Editing a minibinder against a Trypanosoma MIP18 family-like domain-containing protein

The target was a MIP18 family-like domain-containing protein from Trypanosoma, possibly just one domain of it.

Target sequence: MTDRLTAEDVFYELSTIRDPERPDCTLADLDVVAMNRCRVEYIESSADFQSLRGQGCNDSGKPSVVVKVILQPTVPHCSLMEFICLCVYVRLREVFSLSNNAKFDITLVDGSHVRQRELEKQVADKERLAAAMEDKALLQEVERHINCE

Starting minibinder: PSLDELLRRAPNFSDADIDEAVEQVRRLSATQGRIHAVFLMRRAPNNPRAQRMLQELYEELQRRPQ

Predicted complex (target, then binder):
Amino acid sequence: MTDRLTAEDVFYELSTIRDPERPDCTLADLDVVAMNRCRVEYIESSADFQSLRGQGCNDSGKPSVVVKVILQPTVPHCSLMEFICLCVYVRLREVFSLSNNAKFDITLVDGSHVRQRELEKQVADKERLAAAMEDKALLQEVERHINCE
Amino acid sequence: PSLDELLRRAPNFSDADIDEAVEQVRRLSATQGRIHAVFLMRRAPNNPRAQRMLQELYEELQRRPQ
Repeated sequence: MTDRLTAEDVFYELSTIRDPERPDCTLADLDVVAMNRCRVEYIESSADFQSLRGQGCNDSGKPSVVVKVILQPTVPHCSLMEFICLCVYVRLREVFSLSNNAKFDITLVDGSHVRQRELEKQVADKERLAAAMEDKALLQEVERHINCE
Repeated sequence: PSLDELLRRAPNFSDADIDEAVEQVRRLSATQGRIHAVFLMRRAPNNPRAQRMLQELYEELQRRPQ
């Protein structure tokens, strides 16, 4: 069994997240996520591959995987962009929950947000993400946007 | 200042910044307001006034009908 997730799978799973400013629209409707801005790269074991395994051990023989998602804010001063990044992060964790070796590279289209570098650092910071995953109020809001009912 | 700018200022909020943030967040939808209140509190963890005022605002927004 060699079921690998593709960029299309990632896009499809992210495409249903609701926008917090326009709740009748999804992130795909607003072109915040797009198929051509999702990549999935499976990495075979090597010394170079070991440096990319931020969370996982590859002891089970499963490949390391890097998921790259480039998001496009709807406006350059979007104050909800960190929240949107977190929704994407949480959803990617769910999609790749059976892989102990996944690394998520969430970035913004170059020049698309006035705080691009700060936002990219925040969503790459494992300690900030771990703290966010312990924040009940924050996760409640995230779950509302991922799992619209 | 915009809400994005207020988020950037939050680690070093003045009292005027806190008052402005609360005023702007209250004018948002309940959903957008709750999200902003949470992020402002997270960015100002060592500011007791910001924590108190934003927590009260968050609870107010949870009670607001959609």

All structures and outcomes here are computed predictions that have not been checked by experiment.

1. The first edit was R34E, in the binder's third helix. R34 lay against target E141 and formed a salt bridge with it, although it was also near the positive target R144. When R34E was modeled, the complex was greatly destabilized. The binder shifted to a different pose, with E34 paired to target R115 and close to target E82. Reversing the charge probably turned attraction to E141 into repulsion. The starting sequence remained the parent.

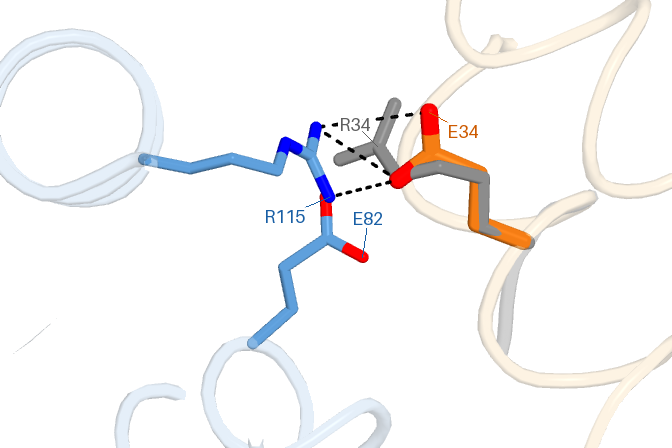
R34E near target E82 and R115, with the old binder laid onto the new pose, the old side chain gray, the new one orange and target residues blue. Each close-up shows one of several predicted models, with close polar atoms joined by dashes; the description keeps to bonds found in a majority of the models.

2. R34K put a different positive residue in place of the arginine paired with target E141. The modeled complex suggested much looser binding than for the parent sequence, and the binder could not be placed reliably. Charge alone apparently was not enough. Arginine's longer reach and flat, hydrogen-bonding guanidinium group may both have mattered.

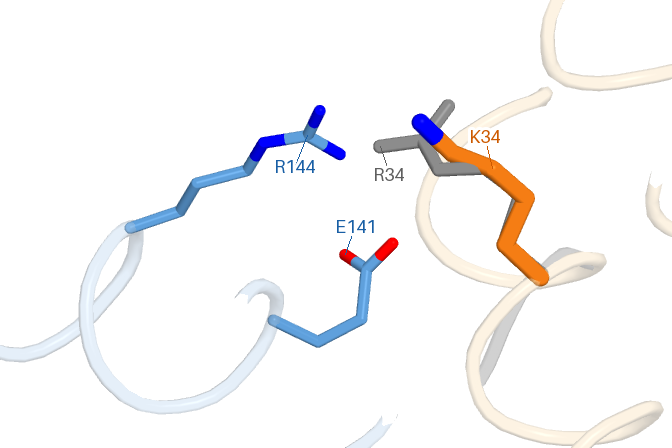
R34K laid onto the parent's pose, beside target E141 and R144.

3. L7F changed a leucine in the binder's first helix that rested against S79, in a target loop. Predicted affinity declined relative to the parent sequence. F7 made no consistent contact, and binder D4 lost its packing against target H77, S79 and R115, though binder Y58 gained a hydrogen bond to target E141. The rigid ring may have fitted this spot less well than leucine.

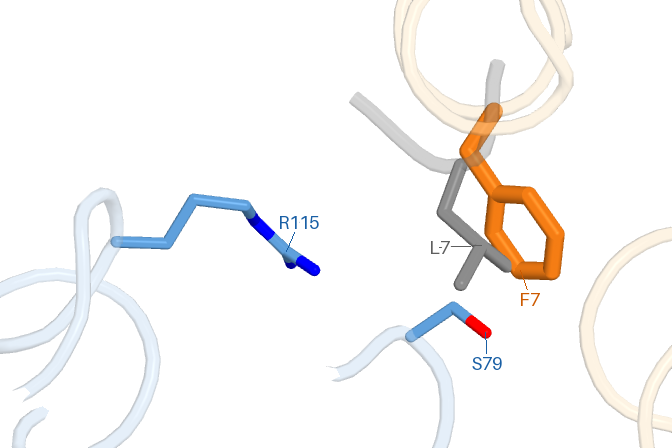
L7F with target S79 and R115.

4. R42D replaced a third-helix arginine that touched target A132 and L138 and formed a salt bridge with target D135. On this prediction, the edit would make binding much weaker. No dependable pose emerged. Aspartate was likely too short to cover the nonpolar patch, and it would have brought a negative charge toward D135.

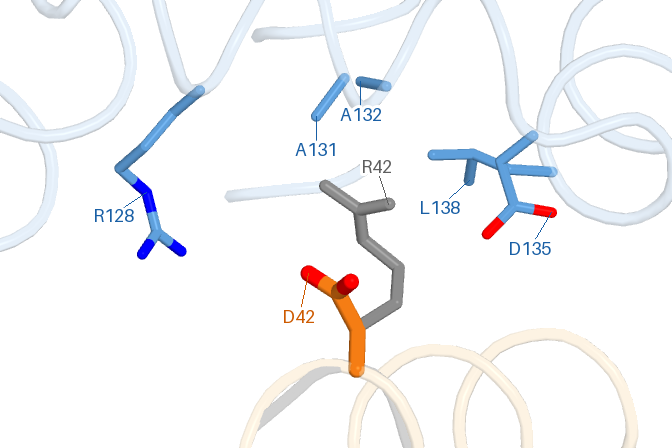
R42D laid onto the parent's pose, near target R128, A132, D135 and L138.

5. D4L changed the first-helix aspartate that sat against target H77, S79 and R115 and made a salt bridge with R115. The binder with D4L was a far weaker predicted hit than the parent sequence. Its position on the target was uncertain. Leucine cannot pair with arginine, so the edit probably removed an anchor for this helix and left a greasy group among polar loop residues.

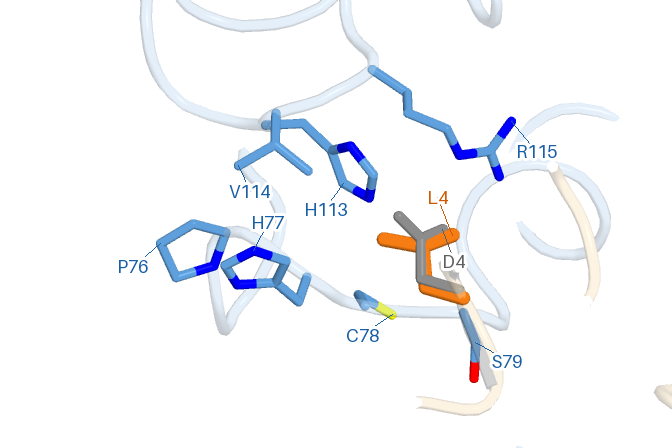
D4L laid onto the parent's pose, near target H77, S79 and R115.

6. R34I exchanged the binder's partner for target E141 for a branched, nonpolar residue. When it was modeled, the complex was strongly destabilized, and no trustworthy arrangement was found. Isoleucine has neither the length nor the charge to pair with E141. Any relief from removing a positive charge near target R144 apparently did not make up for that.

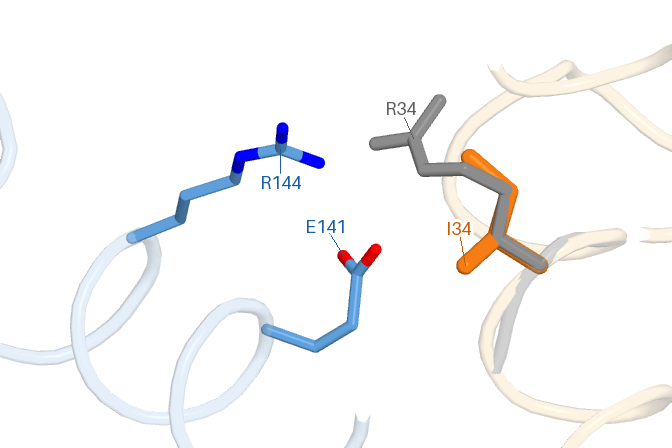
R34I laid onto the parent's pose, beside target E141 and R144.

7. D4E added a methylene to the acid that contacted target H77, S79 and R115. The modeled complex suggested essentially unchanged binding. E4 touched the same residues and preserved the salt bridge with R115. Taken with D4L, this implied that the negative charge mattered more than the exact length. The parent sequence kept D4.

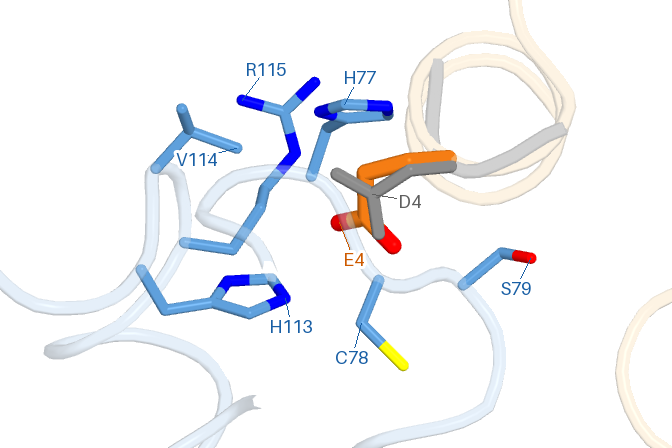
D4E with target H77, S79 and R115.

8. L3V shortened a first-helix residue that only grazed target S79. Predicted affinity stayed about level with the parent sequence. V3 had no lasting contact, binder D4 lost packing against target H77 and R115, and binder L7 lost target S79. Meanwhile, binder V38 reached target A137, and binder Y58 touched and hydrogen-bonded to target E141. These shifts may have cancelled out, and the edit was not kept. Since similar losses at D4 accompanied L7F, they probably did not explain that decline by themselves.

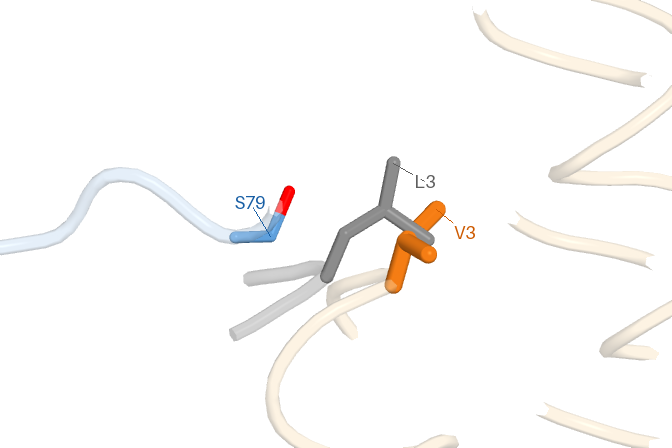
L3V beside target S79.

9. This design combined F39L and Y58F. Binder F39, in the third helix, lay against target E82, F83 and L138, while binder Y58, in the fourth, touched target A137. On this prediction, the pair would make binding stronger. L39 retained only E82, and F58 stayed on A137. Binder D4 gained target C78, and binder R34 kept its salt bridge to target E141 but no longer nestled against it. The contacts did not clearly explain the gain. A smaller residue at 39 may have eased crowding, or losing the hydroxyl at 58 may have suited the nonpolar alanine, but neither edit was tested alone. Both entered the parent sequence.

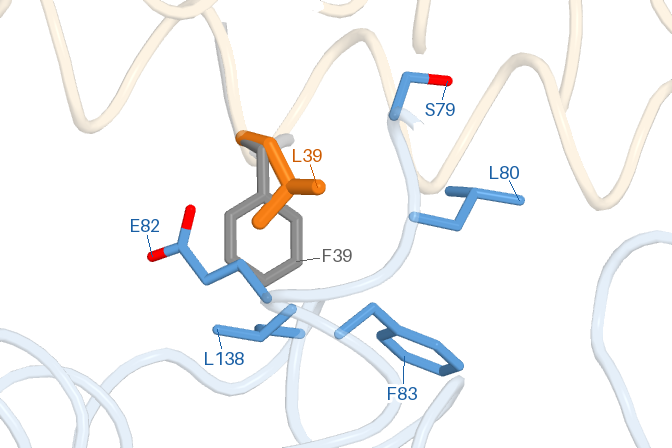
F39L with target S79, L80, E82, F83 and L138.

10. V38L enlarged a third-helix valine that touched target L138. The binder with V38L was a stronger predicted hit than the parent sequence. L38 covered target A137 as well as L138, and binder R34 settled back against target E141. Binder R42 lost its salt bridge to target D135 and came near the positive target R128. Leucine's extra reach across the nonpolar patch, perhaps helped by its greater preference for helices, seemed to outweigh those costs. V38L was carried forward.

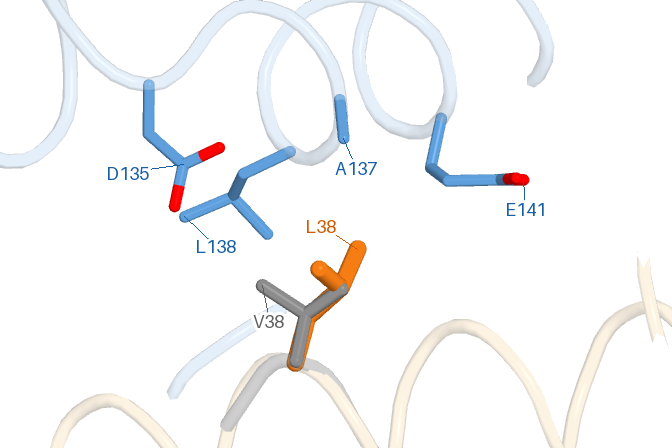
V38L with target D135, A137, L138 and E141.

11. L7T put a small polar residue in place of the leucine against target S79. When it was modeled, the complex was destabilized. T7 lost S79 and only brushed target R115. Binder R42 also lost target L138, while binder R43 gained a salt bridge to target E82. With both phenylalanine and threonine faring worse, leucine's size and shape seemed the best match among those tried, so L7 stayed.

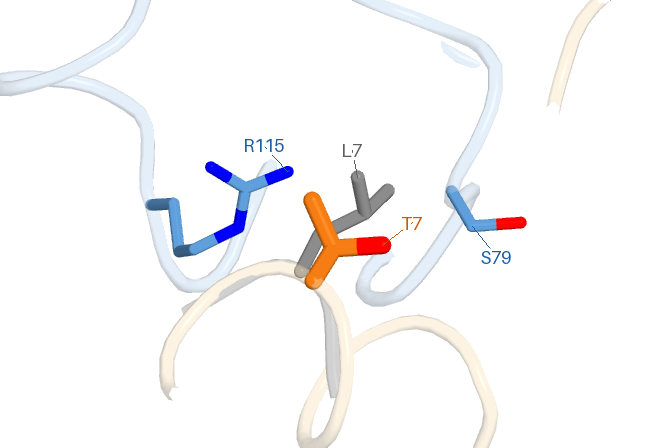
L7T with target S79 and R115.

12. F58W enlarged the binder's aromatic ring next to target A137. The modeled complex suggested no real change in binding. W58 touched the same alanine and found no new partner, so the additional ring surface probably went unused. The parent sequence kept F58.

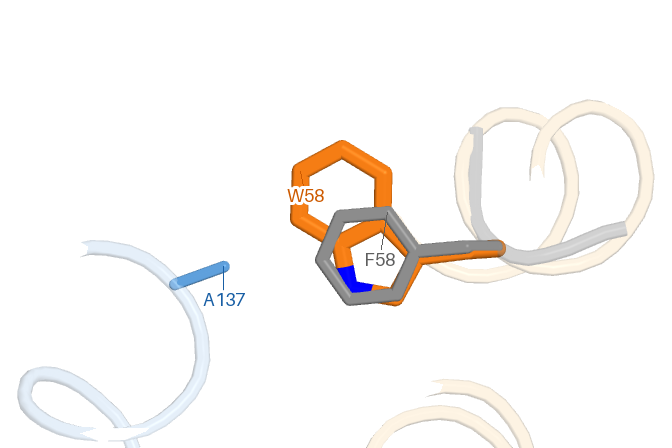
F58W beside target A137.

13. L39T and R42Y were made together. Binder L39 touched target E82, and binder R42 lay against target A132 and L138, near R128. Predicted affinity fell below that of the parent sequence. T39 made only slight contact with E82. Y42 rested on R128 and A132 and hydrogen-bonded to the R128 backbone, and binder R43 gained a salt bridge to E82. Thinner packing at 39 or the loss of charge and L138 contact at 42 could have been responsible, but the effects could not be separated. Neither edit was kept.

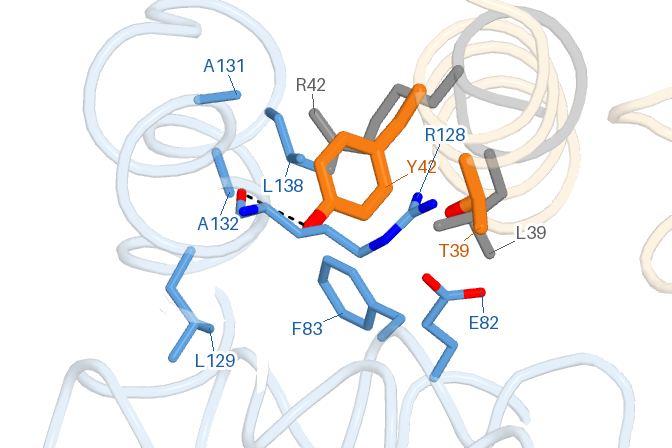
L39T and R42Y with target E82, F83, R128, A132 and L138.

14. R43H changed a third-helix arginine that formed a salt bridge with target E118 but also sat near the positive target R115 and R128. On this prediction, the edit would make binding stronger. H43 hydrogen-bonded to target E82 and R128, and binder R42 gained a salt bridge to E82. Histidine is usually neutral and can both donate and accept hydrogen bonds, so it likely suited this mixed-charge patch while relieving repulsion. R43H joined the parent sequence.

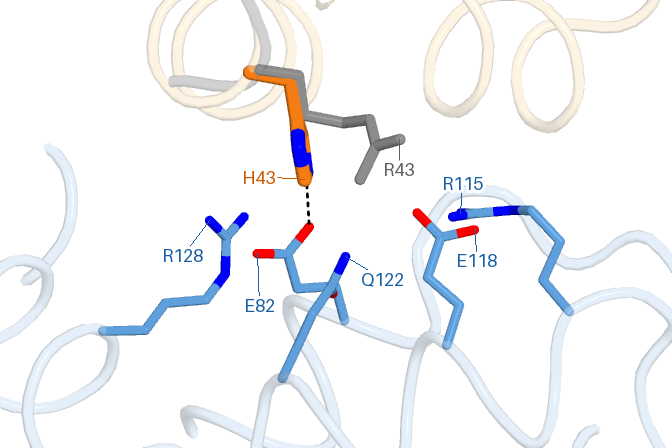
R43H with target E82, R115, E118, Q122 and R128.

15. R34L was combined with L39I. Binder R34 had been paired with target E141, and binder L39 touched target E82. The binder with both edits was a weaker predicted hit than the parent sequence. L34 hardly reached E141, whereas I39 kept E82 and binder H43 gained packing against it. Losing the salt bridge was a plausible cause, given the earlier edits at 34, although L39I may have contributed. The parent sequence stayed as it was.

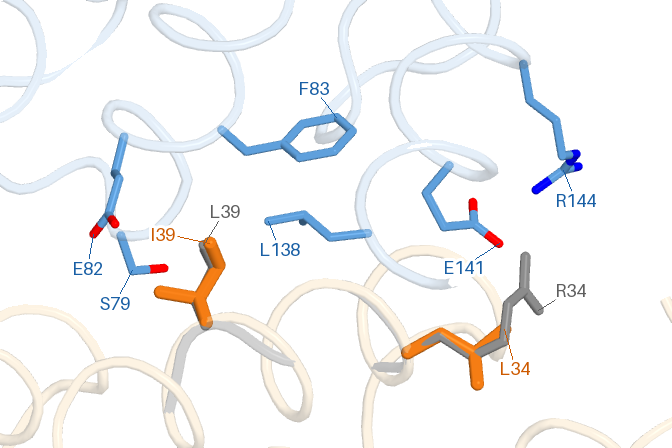
R34L and L39I with target E82, F83, L138, E141 and R144.

16. L38K introduced a charge where the binder's leucine covered target A137 and L138. When it was modeled, the complex was severely destabilized. The binder took a different pose, with K38 against target S79 and L80, and binder R34 lost its packing against target E141. Burying a lysine on the original nonpolar patch was probably too costly.

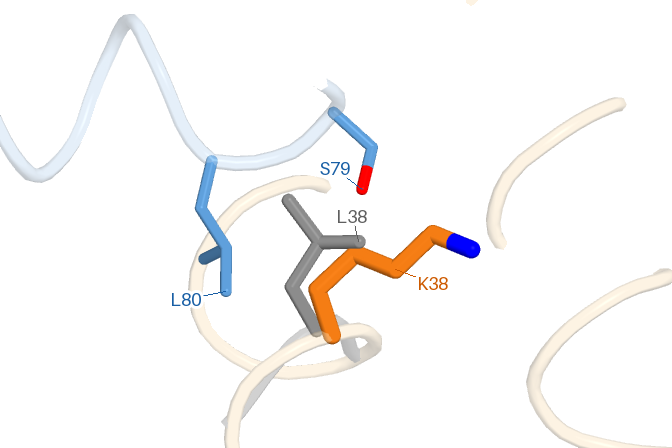
L38K near target S79 and L80, with the old binder laid onto the new pose.

17. L39I was paired with R42E. Binder L39 touched target E82, while binder R42 made a salt bridge with E82 and lay against target A132, near R128. The modeled complex suggested looser binding than for the parent sequence. I39 contacted target F83 instead, and binder H43 gained packing against E82. E42 lost the salt bridge and the A132 contact and sat near the negative target D135. An unfavorable acid at 42 would fit with R42D, but L39I was never tested alone and could have shared the blame. Neither edit was kept.

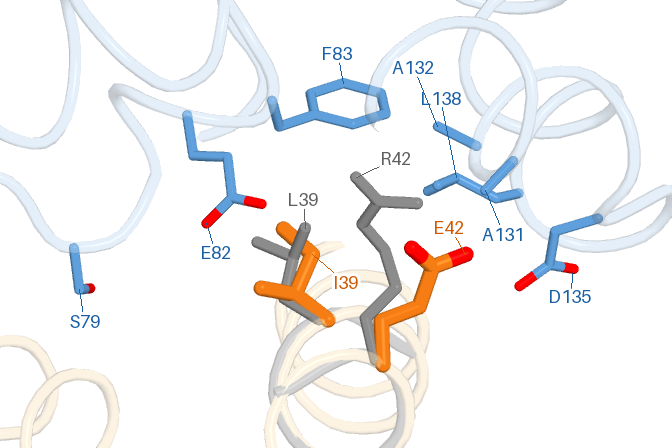
L39I and R42E with target E82, F83, A132, D135 and L138.

18. L38D placed a short acid at the binder position covering target A137 and L138. Predicted affinity dropped far below that of the parent sequence, and the binder had no well-defined pose. Aspartate would have given up the nonpolar contact and put a negative charge near target D135 and E141. As with lysine, a charged side chain seemed poorly suited to this site.

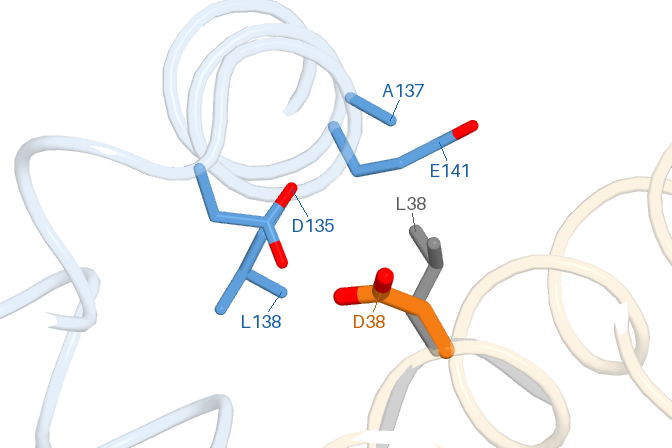
L38D laid onto the parent's pose, near target D135, A137, L138 and E141.

The best design overall was design 14, carrying V38L, F39L, R43H and Y58F. It was predicted to bind far better than the starting sequence, with a confidently modeled interface.

Final sequence: PSLDELLRRAPNFSDADIDEAVEQVRRLSATQGRIHALLLMRHAPNNPRAQRMLQELFEELQRRPQ

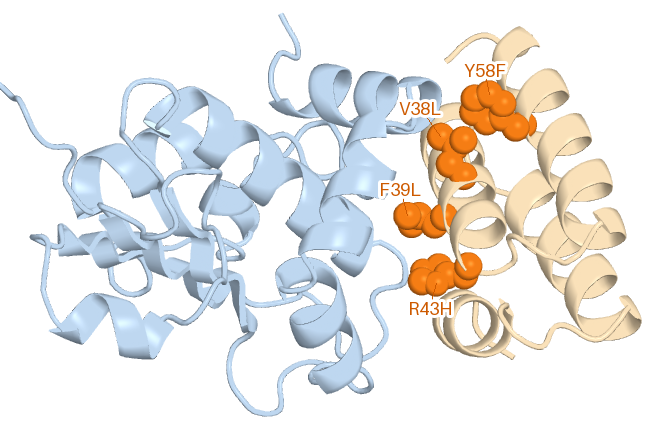
The whole final complex, with the target pale blue, the binder pale orange and the side chains that differ from the start as orange spheres.

The predictions favored a binder whose third helix carried most of the interface, with nonpolar packing supported by well-placed charges. At binder position 38, they preferred leucine over valine for covering target A137 and L138, and strongly disfavored lysine and aspartate. At 34, they favored arginine paired with target E141, and even lysine was no substitute. Arginine also suited 42, beside target E82 and A132, where acids were best avoided. At 43, histidine bridging target E82 and R128 did better than arginine. Leucine at 39 and phenylalanine at 58 were favored as a pair, and tryptophan at 58 added nothing.

In the first helix, the predictions favored either acid at binder position 4 for target R115, and leucine at 7 against target S79, while position 3 tolerated valine. Binder R8, Q32, I35 and H36 also touched the target, with I35 against L80, F83 and E141 and H36 hydrogen-bonded to S79, but they were never varied, so their preferences remained unknown. The largest predicted losses came from replacing R34 on its own, removing the acid at 4, putting aspartate at 42, or placing a charge at 38.